# Shaping a minibinder for UDP-4-amino-4,6-dideoxy-N-acetyl-beta-L-altrosamine N-acetyltransferase

Our target is UDP-4-amino-4,6-dideoxy-N-acetyl-beta-L-altrosamine N-acetyltransferase, from Pseudomonadota.

Target sequence: MLTSKRIRLRAIEEQDLEIMAKWRSDPSVYEYFYEYLPISVRQQKNWYERQLSDSSEINFIVADKANEPVGTVSIYHIDRRNRKAEWGRLIIGDPKARAGGIGAEIEALVLEYAFEHLNIHKLYCEVLVENRSVVELHKKFGFRQEGVLSEHAFKAGKYVDVAALAMLDHEYKVQRESGRLASVFARMNAD

Starting binder sequence: GMKAAQDQIIAAVANAGTSPAIKKIVAELKKVDFNKMTPPQIYRVLAKNFDLLGDEKLFDKLWDQAVDILQKQLKKNLEEAKKKNQ

Folding the sequences together gives this model.
Amino acid sequence: MLTSKRIRLRAIEEQDLEIMAKWRSDPSVYEYFYEYLPISVRQQKNWYERQLSDSSEINFIVADKANEPVGTVSIYHIDRRNRKAEWGRLIIGDPKARAGGIGAEIEALVLEYAFEHLNIHKLYCEVLVENRSVVELHKKFGFRQEGVLSEHAFKAGKYVDVAALAMLDHEYKVQRESGRLASVFARMNAD
Amino acid sequence: GMKAAQDQIIAAVANAGTSPAIKKIVAELKKVDFNKMTPPQIYRVLAKNFDLLGDEKLFDKLWDQAVDILQKQLKKNLEEAKKKNQ
Repeated sequence: MLTSKRIRLRAIEEQDLEIMAKWRSDPSVYEYFYEYLPISVRQQKNWYERQLSDSSEINFIVADKANEPVGTVSIYHIDRRNRKAEWGRLIIGDPKARAGGIGAEIEALVLEYAFEHLNIHKLYCEVLVENRSVVELHKKFGFRQEGVLSEHAFKAGKYVDVAALAMLDHEYKVQRESGRLASVFARMNAD
Repeated sequence: GMKAAQDQIIAAVANAGTSPAIKKIVAELKKVDFNKMTPPQIYRVLAKNFDLLGDEKLFDKLWDQAVDILQKQLKKNLEEAKKKNQ
């Protein structure tokens, strides 16, 4: 179980499903995701049951110190043969928590889990090009932009470009030892 | 070496204001020698000192500056070490 002073990543429990469905229906959350559509609590429960047996993905609740859900994040498209996976489906459900900077801690914990526990060689993600702050945050962690997927998503009545970002295990090692990732771990675990 | 990066970080903190917290942080950072520390040790010392600011926005600004300064210097040191080994 990955943990910092402020948050931990834990398994999804049935009591989390209602707040998860609420977040997916929130326009302030939905606006940031091109693949994310509002769903009912019933649809959330059906998805939950299916994911319990799907070894190609791992879905986390981001919980605070009181074990209350504040967000989600997933590692998915896990390809064990090629040792690659995608990460994302990142939700920080409270706008105040988003402003509080826990996104960097979530990313650090995901990177640690993917590269050190899942033994992934290549971790990748897709971000709307217009979401420049998230693109720059990922680049600060050592993600390299591998391309732009032209008009890859339909959002708010128009087609938008998507940045394709990736990090390799040997690049992760440098970041973990001395780079931005090392600085995040030092900060989030500082007494 | 790391002396230039240490001096730049101290200058960035000093330039952020004149509060007692800033003056204390400057004094504390002058007491250490980054050349005798690993990068994780440096990051921990910076985090501990920057907590004294009590201001999350100022912490974040100085933190980003400090990490960028250190990463540039570490990359520069690595490139110079590679040239000496060629």

Every structure and binding outcome we discuss is a computer prediction, with no laboratory measurement behind it.

## Contacts along target residues 178 to 187

We begin with two binder edits, P39Y in helix 3 and V67Q in helix 4, and the variant underperforms the starting design in silico. P39 originally rests against target S178, and V67 against target R180 and S183. The variant has no reliable pose, and we cannot divide the blame between its edits. The starting design remains the parent, the best design so far, on which each round builds.

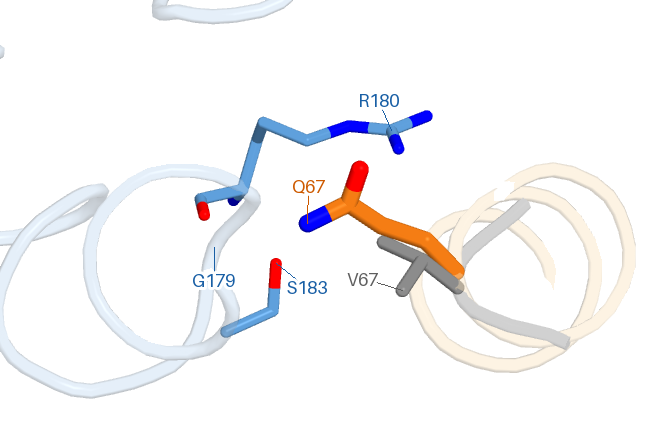
V67Q is laid onto the parent's pose, with the old side chain gray, the new one orange and target G179, R180 and S183 blue. The close-ups each come from a single predicted structure, whose polar contacts are dashed; some don't hold up in repeat predictions, and the text doesn't count them.

Next comes D60S in helix 4, and predicted affinity falls. The parent's aspartate forms a salt bridge with target R187. Where the serine would sit is uncertain, but a neutral side chain cannot supply that charge pairing, which may explain the loss.

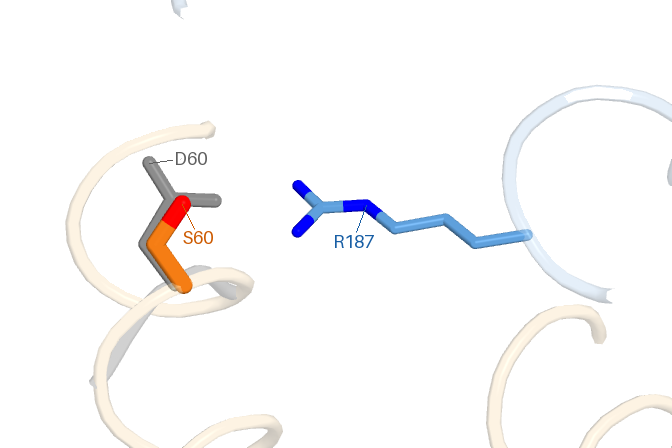
D60S is overlaid on the parent's pose beside target R187.

In round three we try V67A, whose predicted effect is negative. Alanine offers less surface than valine for packing against target R180 and S183. That is a plausible cause, though we have no trustworthy pose to check it against.

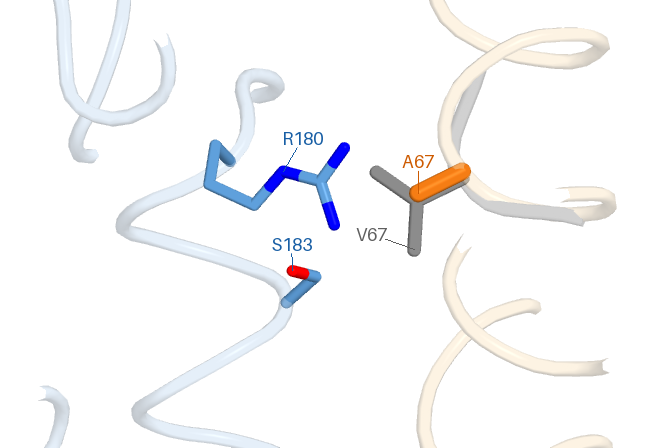
V67A is placed on the parent's pose with target R180 and S183.

Over in helix 3, Y43F underperforms in silico. The tyrosine hydrogen-bonds to the backbone of target S178 and lies against A182 and S183, while the variant cannot be placed with confidence. Phenylalanine keeps the ring and lacks only the hydroxyl, so I infer that the hydrogen bond matters.

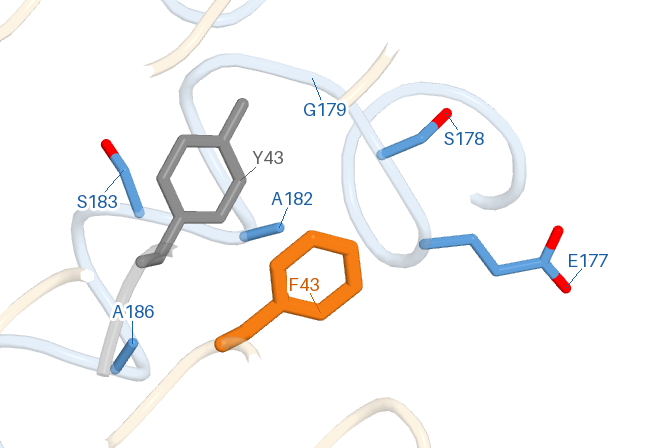
Y43F appears with target residues including S178, A182 and S183.

Round five pairs R44A in helix 3 with F59Y in helix 4, and predicted affinity is essentially unchanged. R44 packs against target A186, which alanine only grazes, and either ring at position 59 leans on target R187. The edits could each be neutral or could cancel out. We keep the parent.

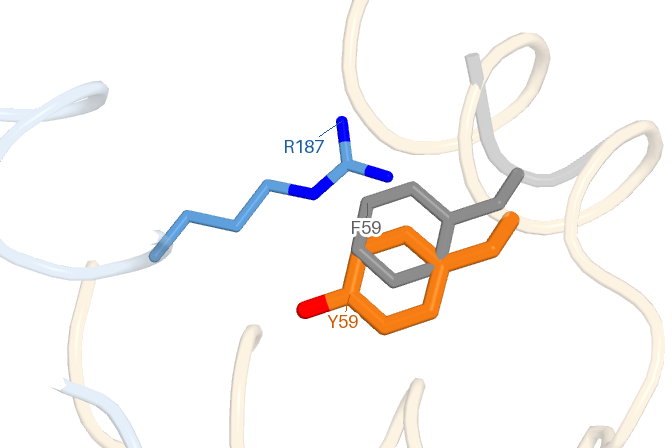
F59Y is shown beside target R187.

## Along helix 4

With K57A, predicted affinity falls. The lysine has no persistent contact with the target, and the variant gives no dependable pose, so the contacts do not explain this result.

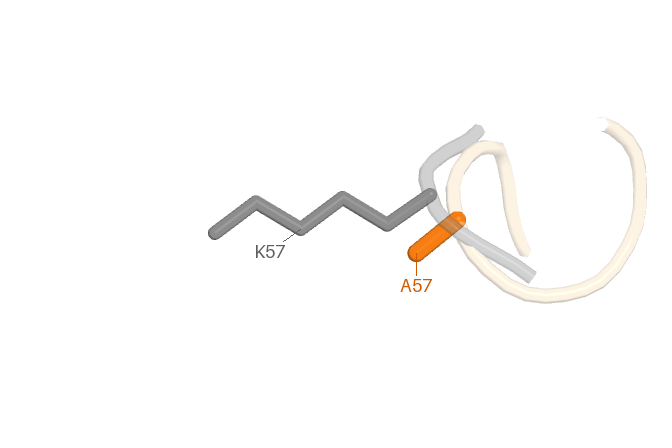
K57A is shown with no target residue near enough to draw.

Farther along the helix, Q71Y has a negative predicted effect. The glutamine sits against target G179, while the tyrosine's placement is unresolved. Packing against glycine means approaching the backbone closely, and a bulky ring may fit poorly there. Our parent is still the starting design.

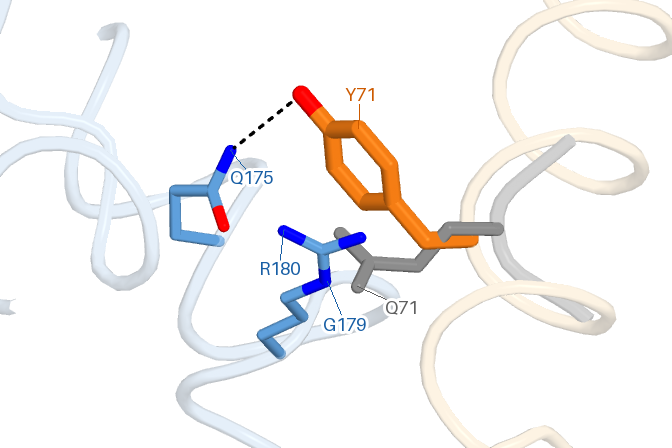
Q71Y appears with target Q175, G179 and R180.

Round eight brings W63E, and predicted affinity rises sharply. Tryptophan lies against target S183 and R187, whereas glutamate forms salt bridges with R180 and R187 and a hydrogen bond to S183. Elsewhere, binder V67 picks up target G179, and binder E56 loses its bridge to R187.

Think about the spacing: target residues 180, 183 and 187 fall on one face of a helix, making a polar, positively charged stripe. A carboxylate probably complements that stripe much better than a large aromatic ring does. This variant becomes the parent.

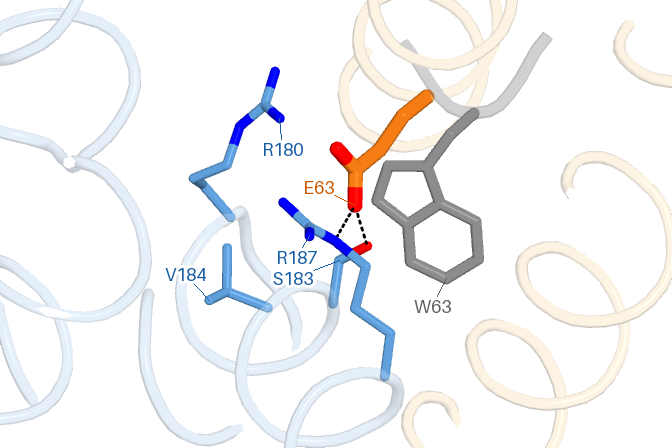
W63E is shown with target R180, S183, V184 and R187.

## Helix 3 and the loop around target S178

Now we make P39I, which outperforms the parent in silico. Proline packs against target S178; isoleucine only brushes E177 and S178, while binder Q71 gains contact with S178. The isoleucine's own contacts hardly explain the gain, though replacing a rigid proline may let the binder settle differently against the loop. We carry P39I forward alongside W63E.

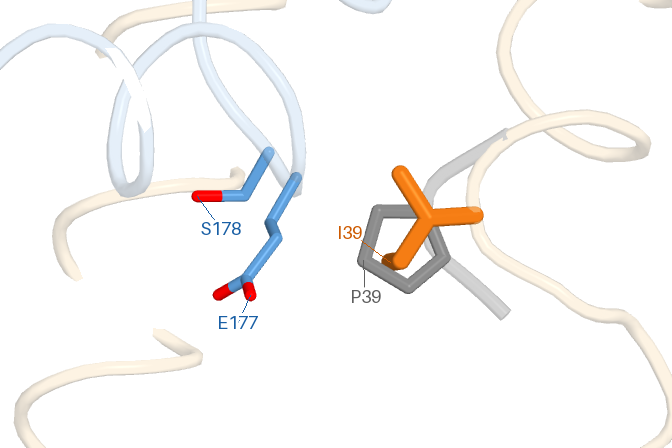
P39I appears beside target E177 and S178.

At the next position we try, R44W, the predicted effect is negative. In this parent, the arginine lies along target A186 and A190, and tryptophan retains only A190. Lost contact with A186 may not be the whole story, since the earlier pair containing R44A weakened it at no net cost. Perhaps the rigid ring is harder to accommodate. R44 stays.

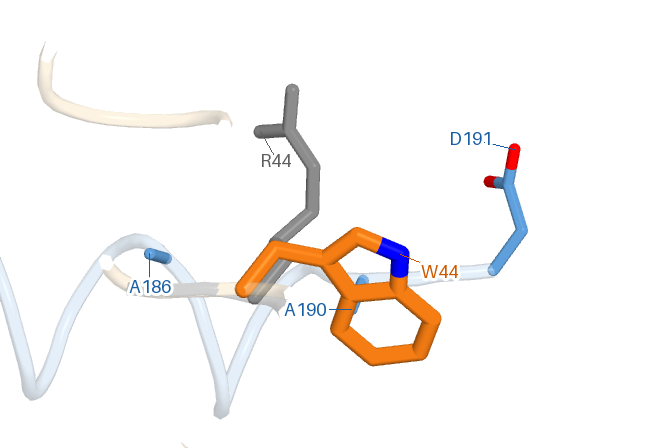
R44W is shown with target A186, A190 and D191.

Round eleven tests L74E in helix 4, and predicted affinity drops. Leucine just skims target S178, while glutamate packs against it, so closer contact is no guarantee of improvement. The new charge gains no salt bridge and may pay for shedding water without compensation. We keep L74.

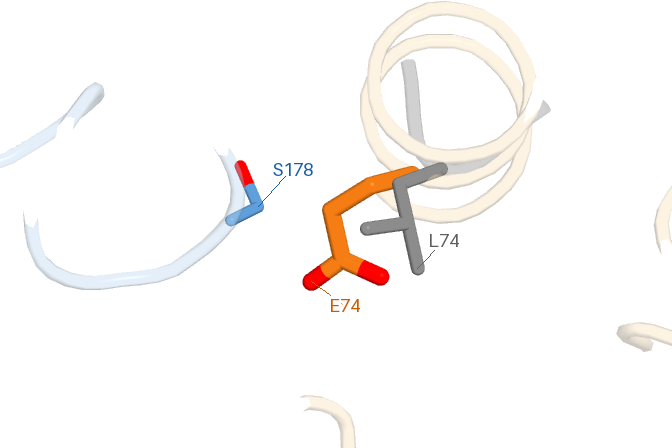
L74E appears next to target S178.

We then revisit Q71Y on the current parent, and it underperforms by a wide margin in silico. By now the glutamine hydrogen-bonds to target S178 and nestles against S178 and G179. The tyrosine variant again lacks a reliable pose. The larger penalty may reflect how much more the glutamine does in this parent, and Q71 stays.

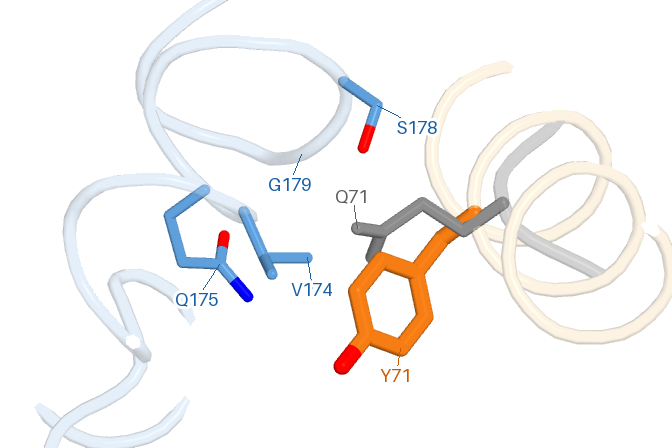
Q71Y is shown with target V174, Q175, S178 and G179.

## Facing target R180 and R187

With E63H, predicted affinity falls steeply. Histidine touches and hydrogen-bonds to target R180 and S183, but glutamate's salt bridges to R180 and R187 are gone. Binder D51 and E56 both gain bridges to R187 without rescuing the variant. Since histidine is mostly neutral, I infer that position 63 needs negative charge in addition to hydrogen bonding. We retain E63.

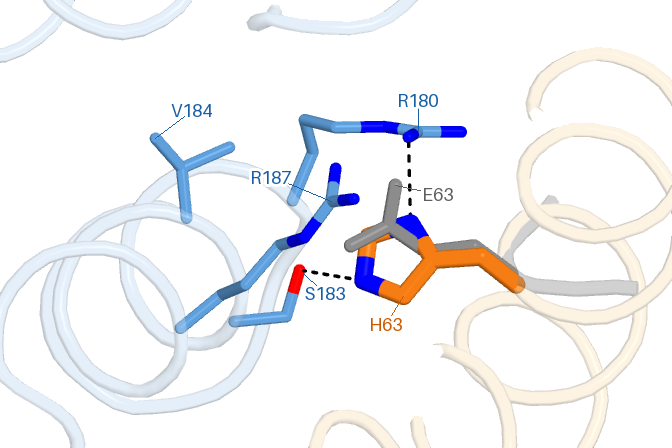
E63H appears with target R180, S183, V184 and R187.

Round fourteen combines F59I and V67Y, and the predicted effect is strongly negative. In the parent, F59 lies against target R187, and V67 against target G179 and R180. The variant has no convincing placement. Removing a flat ring beside the arginine could hurt, as could crowding the loop with tyrosine, but we cannot separate the two. Neither edit is kept.

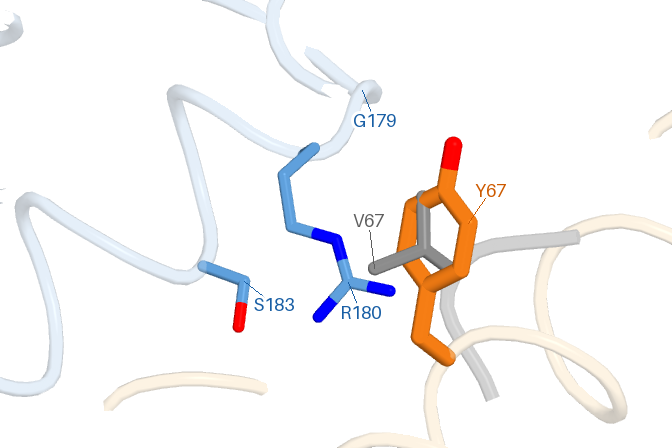
V67Y is shown with target G179, R180 and S183.

Next we pair F59Y with L70I, both in helix 4, and the variant outperforms the parent in silico. Tyrosine preserves the ring's contact with target R187. Isoleucine lightly touches target S178, where leucine had no lasting target contact. Meanwhile, R187 gives up its salt bridge with binder E63 and pairs with binder D51 and E56.

That rearrangement may give each target arginine its own acidic partners, and it suggests that the more important bridge from E63 is the one to R180. Neither edit is tested alone, and F59Y earlier belonged to a neutral pair, so the credit goes to the combination. Both are carried forward.

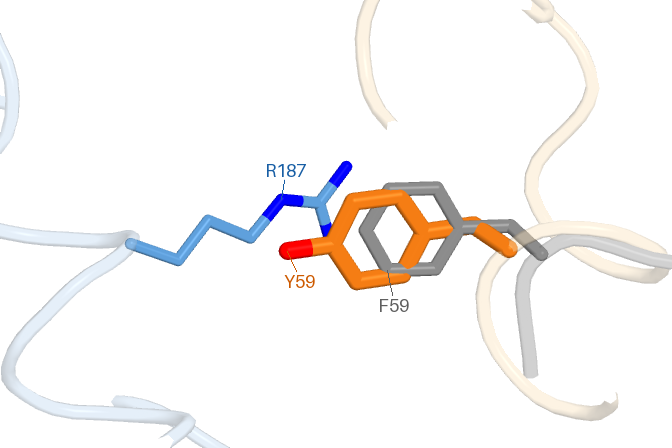
F59Y appears alongside target R187.

With Y59W and D60Q together, predicted affinity falls a long way. Tryptophan still rests on target R187, while glutamine loses the aspartate's faint contact with target R180. Binder E63 regains its bridge to R187 as binder D51 loses its own. The larger ring may disturb the arginine's pairing, or removing an acid may weaken attraction to this positive patch. We cannot tell which, and the parent stands.

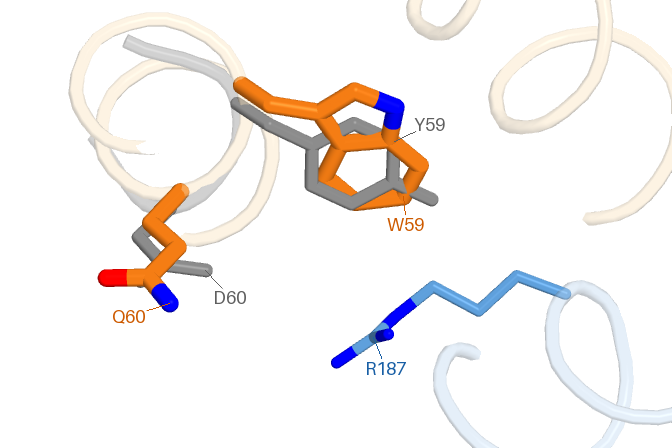
Y59W and D60Q are shown with target R187.

## The interface as a whole

The best design of the series comes from round fifteen and carries P39I, F59Y, W63E and L70I. It far outperforms the starting design in silico, and its interface is predicted with confidence.

Final binder sequence: GMKAAQDQIIAAVANAGTSPAIKKIVAELKKVDFNKMTIPQIYRVLAKNFDLLGDEKLYDKLEDQAVDIIQKQLKKNLEEAKKKNQ

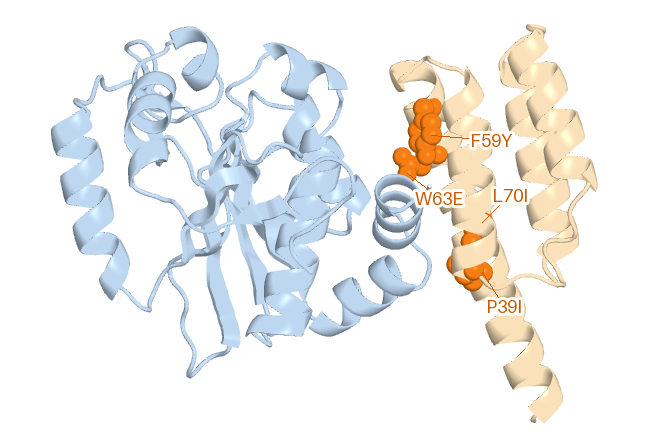
The whole final complex shows the target in pale blue and the binder in pale orange, with side chains that differ from the start as orange spheres.

So what does this target want from a binder? Above all, the predictions favor acidic side chains facing its positive patch. The clearest case is glutamate at binder position 63, which pairs with target R180 and hydrogen-bonds to S183. Around it, binder D51 and E56 bridge to target R187, and binder D64 to target K140 and R180, though no round edits those acids. D60 also appears worth keeping. At position 59, phenylalanine or tyrosine supplies a ring against R187, which binder A47 also contacts.

Near the target's S178–G179 loop, the predictions favor hydrogen bonds and modestly sized packing groups: tyrosine with its hydroxyl at binder position 43, glutamine at 71, valine at 67 and isoleucine at 39. Isoleucine at 70 is supported only together with Y59.

They disfavor tryptophan or histidine at binder position 63, a bulky ring at 44 or 71, alanine at 57 or 67, and glutamate at 74. In these models, added negative charge pays off where the target offers it a positive partner.